Client: My target is the ABM domain of human N-terminal EF-hand calcium-binding protein 2. The site spans helices and neighbouring loops.

The target sequence: QLVRQEMAVCPEQLSEFLDSLRQYLRGTTGVRNCFHITAVRLSDGFTFVIYEFWETEEAWKRHLQSPLCKAFRHVKVDTLSQPEALSRIL

My starting antibody Fv: VH: QVQLVQSGAEVKKPGASVKVSCKASGYSSTIPFIHWVRQAPGQGLEWMGRINKYFGITKYAPRLQDRVTMTRDTSTSTVYMELSSLRSEDTAVYYCARILAQRGDYWGQGTTVTVSS VL: DVVMTQSPLSLPVTLGQPASISCKSSQSLLHGGGINLLNWFQQRPGQSPRRLIYWASKRDSGVPDRFSGSGSGTDFTLKISRVEAEDVGVYYCMQTASDEWTFGQGTRLEIK

The two are predicted to dock like this:
């Protein structure tokens, strides 16, 4: 289960977003059913893509309920210039 | 509509510390970033710093970073600003605020801190 | 740090007449995507500040259309097309282009 999240960040909140992204990545790396997580900063400097590799769709859905994911979701609401683009690849 | 509620006025002596609280309630309880801004009597606004309520990450104005500490209590949706080694020039109204480009701003009612010998 | 300089510092205005406040920054506030990271705040007597304008020219919700912002880079202007009695207060520009946010000194608007 591959999950891709694309996020366009408001320029004035880039520092806040990056600090929170680092905490999200660190915490998610520790999740047993997550094989791999990585983030890419696109060439415009304000768009980020997270790739998450989950054992099962159920494991990913449980992660969505976690305090870590909820905290990062609140950060995204405040820092993104538009709604994130989320896609899943089997 | 009042969404950020601050603790009451304080009178302190030089050299003491003060800790001001800012509680988010109702619709504002999910706000991750809280800024602190102060205003000395008859003076302009001064940004002091910000805190991420969920992750606890802070950024302070360089002039104040040796004396200011911002913390949070995630269970009560409350953030705190502590200013140590108080001087008379720290006499001011202290505001907490949420300031977002596209989602507006919300300010606490202000907390008056008076530093006098 | 980014120094924000407002002029005038005191602005007496006749009711119904226009008002204009200038703000100049020591560094460009123009960021990626063509956005100027400049805000205008109003503080009425005895009240907390309230933002009027963000991104140099965008009005916040509920702000009357008689308020407008313009400018780019280092030079910015807040205009009030027709001053009303409720507009009395102090106006501040503020930049968010750097990690340390800074305000201008304020412009006191009064009805003469």
């Amino acid at each position: 289960q591959l999950v891709r999240q694309e996020m366009a960040v408001c320029p004035e909140q880039l520092s806040e977003f990056l600090d929170s992204l680092r905490q999200y990545l660190r915490g998610t790396t520790g999740v047993r059913n997550c094989f791999h997580i990585t983030a890419v900063r696109l060439s415009d400097g304000f768009t980020f893509v997270i790739y998450e590799f989950w054992e099962t769709e159920e494991a990913w859905k449980r992660h969505l309920q976690s305090p870590l994911c909820k905290a990062f979701r609140h950060v995204k609401v405040d820092t993104l210039s538009q709604p994130e683009a989320l896609s899943r690849i089997l | 509509q009042v969404q950020l509620v601050q603790s009451g006025a304080e009178v302190k002596k030089p050299g003491a510390s003060v800790k001001v609280s800012c509680k988010a309630s109702g619709y504002s309880s999910t706000i991750p970033f809280i800024h602190w801004v102060r205003q000395a009597p008859g003076q302009g606004l001064e940004w002091m710093g910000r805190i991420n309520k969920y992750f606890g990450i802070t950024k302070y104005a360089p002039r104040l970073q040796d004396r200011v500490t911002m913390t949070r209590d995630t269970s009560t949706s409350t953030v705190y600003m502590e200013l140590s080694s108080l001087r008379s020039e720290d006499t001011a109204v202290y505001y907490c605020a949420r300031i977002l480009a596209q989602r507006g701003d919300y300010w606490g009612q202000g907390t008056t801190v008076t530093v006098s010998s | 740090d980014v120094v924000m300089t407002q002029s005038p510092l005191s602005l007496p205005v006749t009711l119904g007449q226009p008002a204009s406040i200038s703000c100049k920054s020591s560094q460009s506030l123009l960021h990626g995507g063509g956005i100027n990271l400049l805000n205008w705040f109003q503080q009425r007597p005895g009240q907390s500040p309230r933002r009027l304008i963000y991104w140099a020219s965008k009005r916040d919700s509920g702000v009357p259309d008689r308020f407008s912002g313009s400018g780019s880079g280092t030079d910015f202007t807040l205009k009030i097309s027709r001053v009303e009695a409720e507009d009395v207060g102090v106006y501040y520009c503020m930049q968010t282009a750097s990690d340390e946010w800074t305000f201008g000194q304020g412009t006191r608007l009064e009805i003469k």

Consultant: Every structure and binding outcome here is computed, not measured. Numbering is sequential along each chain. Initially, the heavy chain covers target E16 to Q23 and L68 to T79, while the light chain meets P11, E12 and F46.

Client: How does heavy-chain P32->A with light-chain T96->E alter recognition?

Consultant: Predicted recognition improves, making this candidate the baseline. Unlike proline, alanine has a backbone NH, and heavy-chain A32 gains a backbone hydrogen bond to target D78 while losing H74. Light-chain 96 still rests against target E12. Neither substitution can be credited alone.

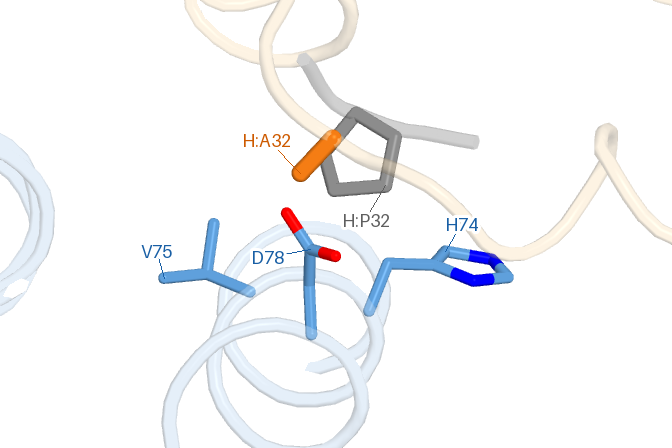
Heavy-chain P32->A beside target H74, V75 and D78, with the old side chain gray, the new orange and target residues blue. Throughout, dashed lines are the polar contacts of just the one model drawn; the text counts only contacts that most of the models share.

Client: Rate heavy-chain I31->G plus R103->N for affinity.

Consultant: Strongly negative, the predictions say. N103 loses arginine's hydrogen bonds to the backbone of target V77 and D78. G31 only grazes the target and may loosen its loop.

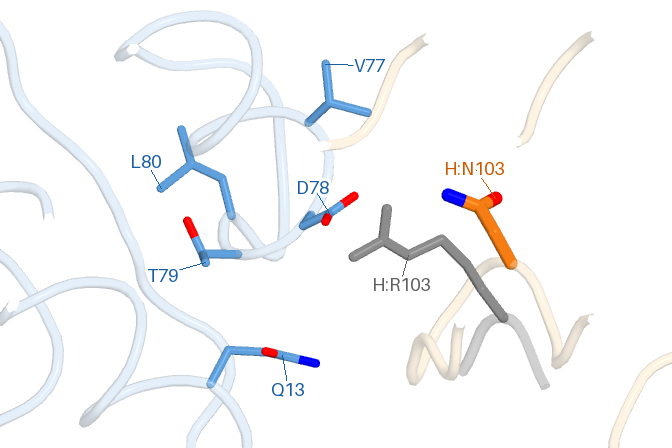
Heavy-chain R103->N with target V77, D78 and L80.

Client: Is light-chain G33->K deleterious?

Consultant: No, it is predicted to be neutral. Glycine skims target D44 and F46, and lysine only brushes D44, forming no salt bridge. The baseline stays.

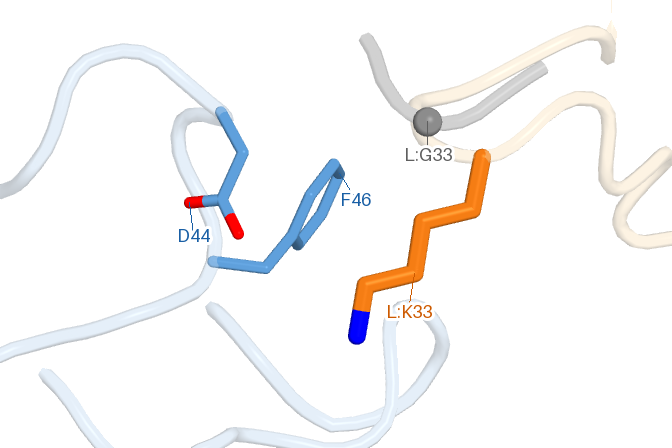
Light-chain G33->K with target D44 and F46.

Client: I'm considering ordering heavy-chain R103->M. Does it bind better or worse than the baseline?

Consultant: Worse; predicted binding drops. Methionine is long but cannot donate arginine's hydrogen bonds to the backbone of target V77 and D78, which probably explains the loss.

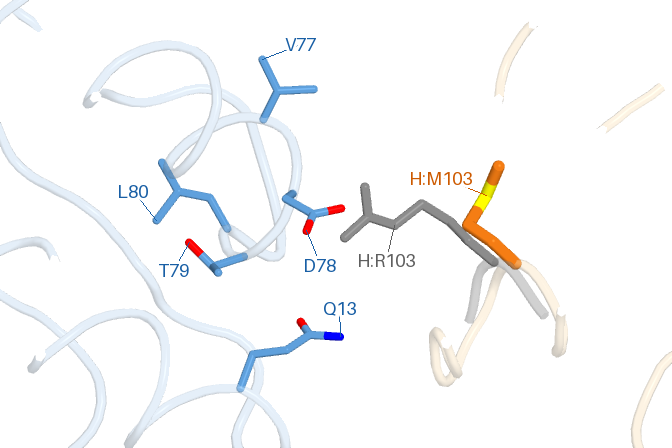
Heavy-chain R103->M with target V77, D78 and L80.

Client: How do heavy-chain A32->P and F33->Y alter recognition?

Consultant: Modelled recognition is essentially unchanged, so neither is kept. Y33 adds hydrogen bonds to target S20 and the E16 backbone, while proline forfeits the bond to D78. The effects may cancel.

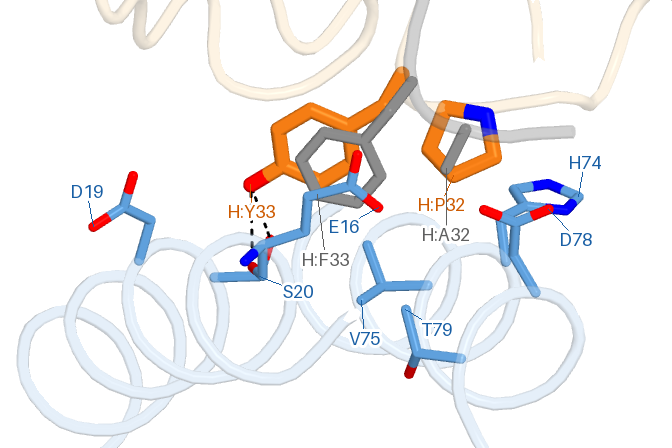
Heavy-chain A32->P and F33->Y with target E16, S20 and D78.

Client: Is heavy-chain I31->K positive, negative or null for affinity?

Consultant: Strongly negative in the predictions. Lysine lies closer against target D78, but heavy-chain A32 stops packing there and heavy-chain R98 loses its salt bridge to target E16. Isoleucine may support the loop's shape.

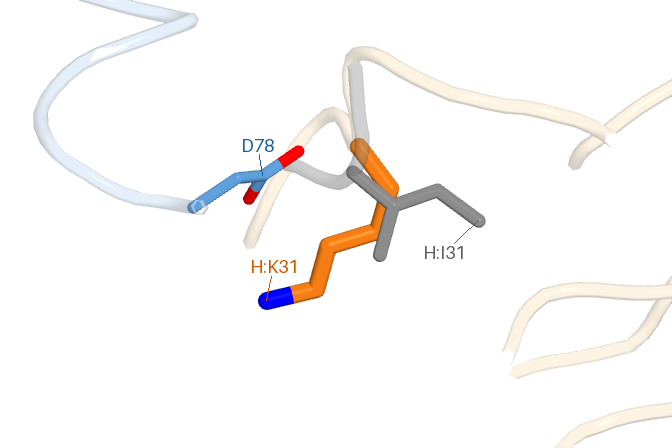
Heavy-chain I31->K with target D78.

Client: Is combining heavy-chain S28->L, F33->Y, I57->T and I99->V deleterious?

Consultant: No, it is predicted to be advantageous and becomes the baseline. Y33 hydrogen-bonds to target D19, S20 and the E16 backbone, and T57 also bonds to D19. Hydroxyls plausibly suit this polar helix. L28 and V99 make no stable target contact, though indirect contributions remain possible.

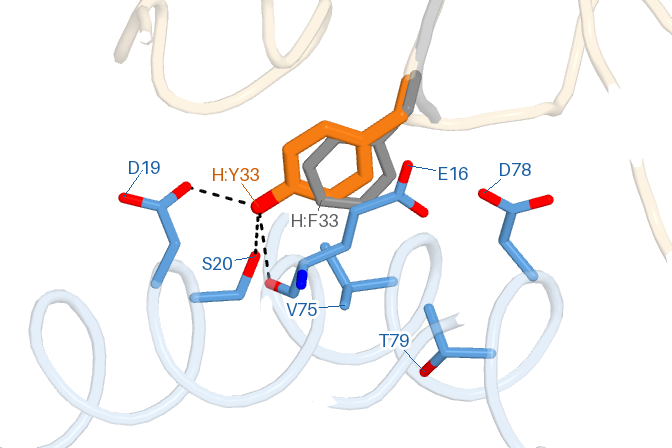
Heavy-chain F33->Y with target E16, D19 and S20.

Client: Would a candidate with heavy-chain A32->R, Y33->K, R50->T and Y54->Q bind better or worse?

Consultant: Far worse, as computed. No reliable pose emerges, so new contacts cannot explain it. The substitutions replace residues that meet both target helices, including Y54, which lies against target A71 and H74.

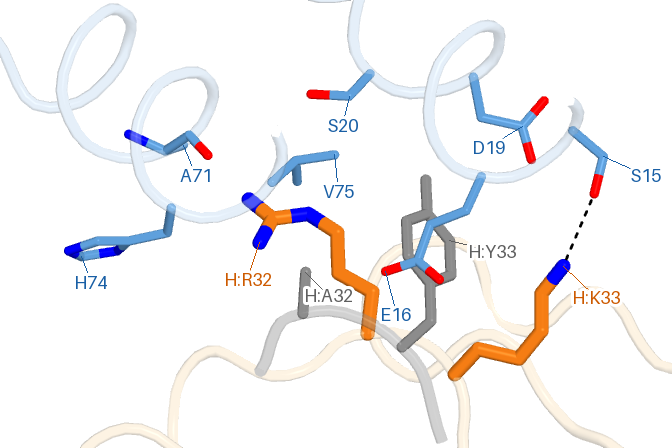
Heavy-chain A32->R and Y33->K with target E16, D19, S20 and V75.

Client: What does heavy-chain L100->R do to recognition?

Consultant: Predicted recognition improves, and this becomes the baseline. Arginine keeps leucine's contact with target Q13 and adds a salt bridge to D78, so complementary charge is the likely reason. Heavy-chain Y33 also gains a backbone hydrogen bond to that aspartate.

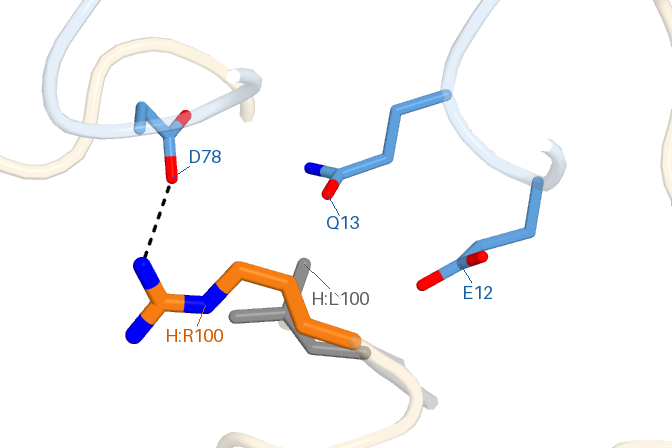
Heavy-chain L100->R with target E12, Q13 and D78.

Client: Rate heavy-chain T57->E with light-chain W55->N.

Consultant: Negative for predicted affinity. Heavy-chain E57 bonds to target S20 instead of D19, whose negative charge may repel it. Light-chain N55 loses tryptophan's hydrogen bond to target E12. Either could be responsible.

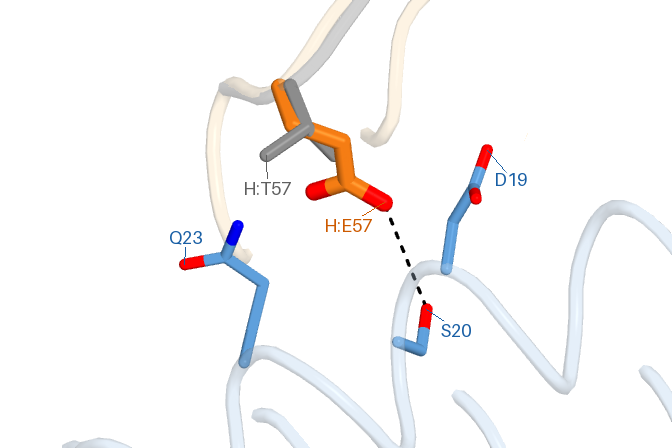
Heavy-chain T57->E with target D19, S20 and Q23.

Client: Does heavy-chain Y33->F harm binding?

Consultant: No, it is modelled as neutral, and Y33 stays. Phenylalanine loses the hydroxyl's hydrogen bonds but settles against target V75 and T79, keeping the backbone bond to D78. Packing apparently compensates, so the ring may matter more than the hydroxyl.

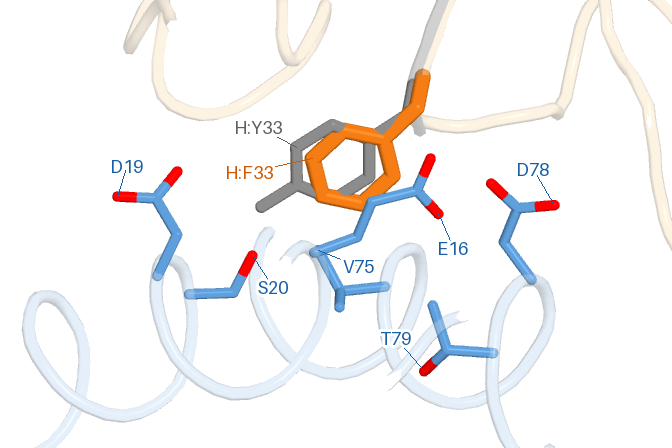
Heavy-chain Y33->F with target E16, V75, D78 and T79.

Client: If I order heavy-chain R103->I with light-chain H31->W, should I expect better or worse binding?

Consultant: Worse; expected binding drops. Heavy-chain I103 loses the bonds to the backbone of target V77 and L80, and heavy-chain R98 and R100 lose salt bridges. Light-chain W31 trades target F46 for P11 and L14, with its own effect unresolved.

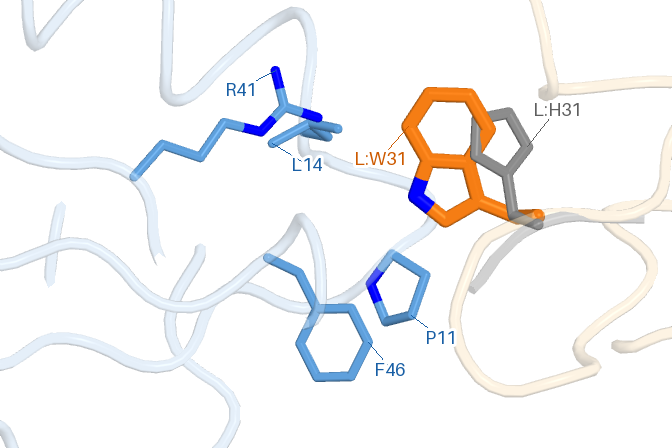
Light-chain H31->W with target P11, L14 and F46.

Client: How does light-chain E96->R alter recognition?

Consultant: Predicted recognition is about the same, so E96 stays. Where glutamate simply rests against target E12, arginine forms salt bridges with E12 and E16. The contacts don't explain why this brings no gain.

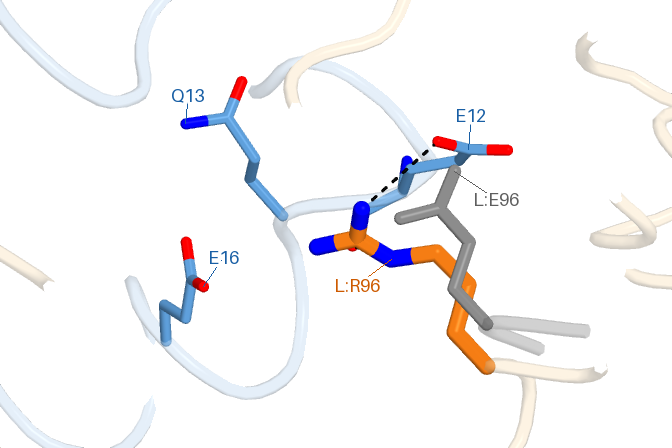
Light-chain E96->R with target E12, Q13 and E16.

Client: Rate heavy-chain A32->P, R100->L and Q102->E with light-chain E96->T.

Consultant: Most likely null for predicted affinity, leaving the baseline in place. Heavy-chain P32 and L100 give up the hydrogen bond and salt bridge to target D78, heavy-chain 102 has no stable contact either way, and light-chain T96 merely grazes target E12. These losses leave the tie unexplained.

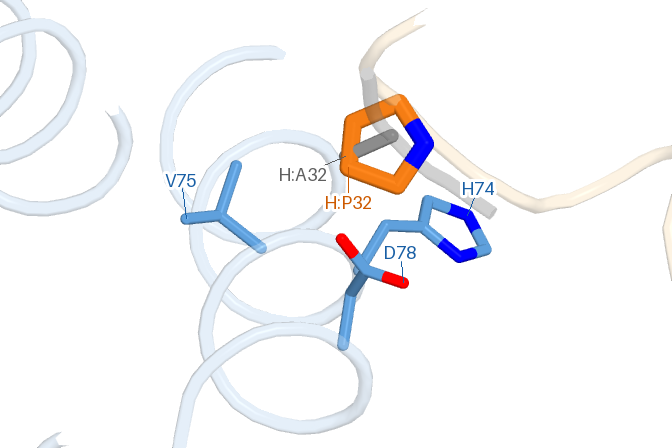
Heavy-chain A32->P with target H74, V75 and D78.

Client: Is heavy-chain R98->E with light-chain G32->F deleterious?

Consultant: Yes, severely, in the predictions. Heavy-chain E98 loses the salt bridges to target E16 and D78 and puts a like charge beside D78. That seems the likelier cause, although light-chain F32, now against target D44 and G45, is not assessed alone.

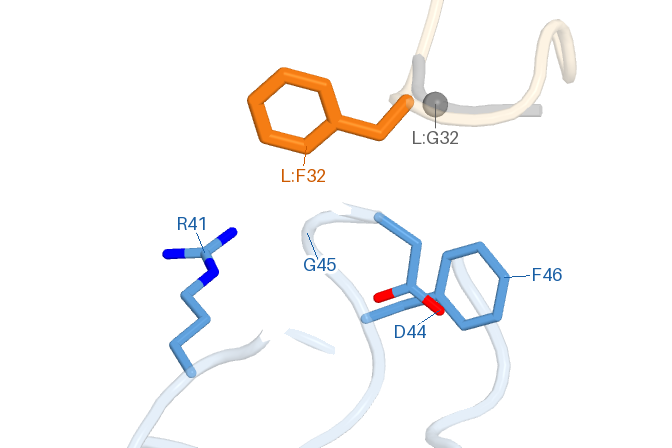
Light-chain G32->F with target D44, G45 and F46.

Client: Would heavy-chain A32->P, T57->I and R100->L with light-chain E96->T bind better or worse?

Consultant: Worse, as modelled. Heavy-chain P32 and L100 again lose their bonds to target D78, while light-chain T96 still meets target E12. This time heavy-chain I57 and Y33 also lack hydrogen bonds to target D19, so weakening the hold on both helices may be too much.

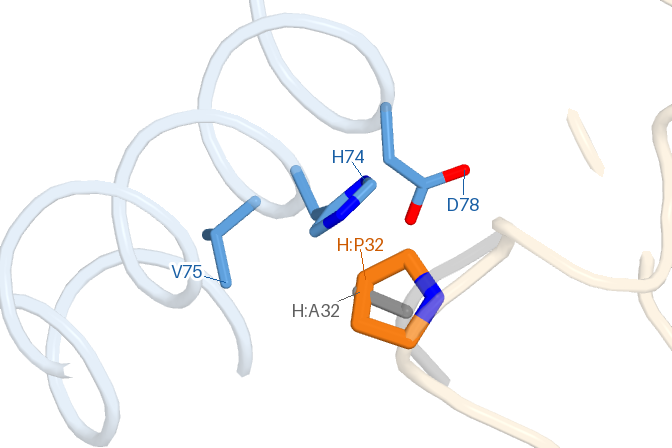
Heavy-chain A32->P beside target H74, V75 and D78.

Client: How do heavy-chain I31->N, R50->Y, T57->Y and R103->I alter recognition?

Consultant: Predicted recognition worsens sharply. In the baseline, R50 and T57 engage target D19, and R103 holds the target backbone. This candidate has no trustworthy pose, so the cause remains open.

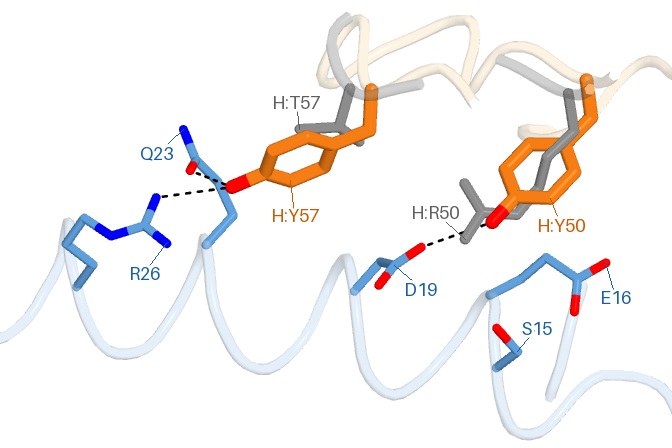
Heavy-chain R50->Y and T57->Y with target E16, D19 and Q23.

Client: Which design is best overall?

Consultant: The one carrying heavy-chain S28->L, P32->A, F33->Y, I57->T, I99->V and L100->R, plus light-chain T96->E. It is predicted to bind far better than the start, with a confidently modelled interface.

Its sequence: VH: QVQLVQSGAEVKKPGASVKVSCKASGYLSTIAYIHWVRQAPGQGLEWMGRINKYFGTTKYAPRLQDRVTMTRDTSTSTVYMELSSLRSEDTAVYYCARVRAQRGDYWGQGTTVTVSS VL: DVVMTQSPLSLPVTLGQPASISCKSSQSLLHGGGINLLNWFQQRPGQSPRRLIYWASKRDSGVPDRFSGSGSGTDFTLKISRVEAEDVGVYYCMQEASDEWTFGQGTRLEIK

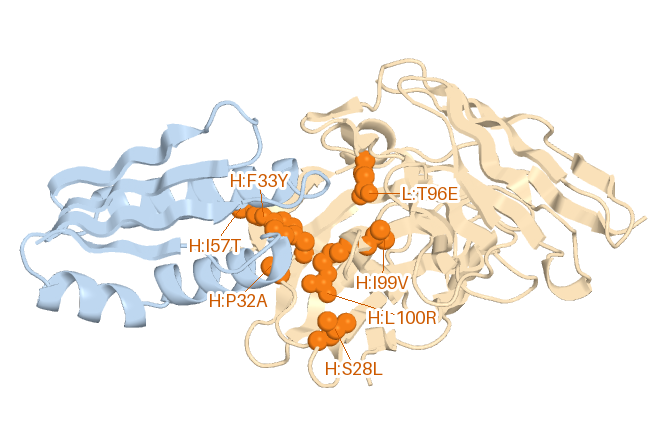
The final complex, with the target pale blue, the binder pale orange and side chains that differ from the start as orange spheres.

Client: What does this target want from a binder?

Consultant: The predictions favor heavy-chain arginines at 98 and 100, facing the acidic patch of target E16 and D78, and at 103, reaching the backbone around V77. They also favor heavy-chain alanine at 32, either tyrosine or phenylalanine at 33, and threonine at 57 beside target D19, though the evidence for 32, 57 and 98 comes from combined substitutions.

Heavy-chain Y54 and F55 provide aromatic packing around target A71, and light-chain W55 bonds to target E12, but their individual worth is untested. Light-chain 33 tolerates lysine, and light-chain 96 accepts either charge.

The predictions argue against replacing heavy-chain I31 or R103, and probably against acidic side chains at heavy-chain 57 or 98. Positive charge appears to help only where it is well placed, even on this acidic surface.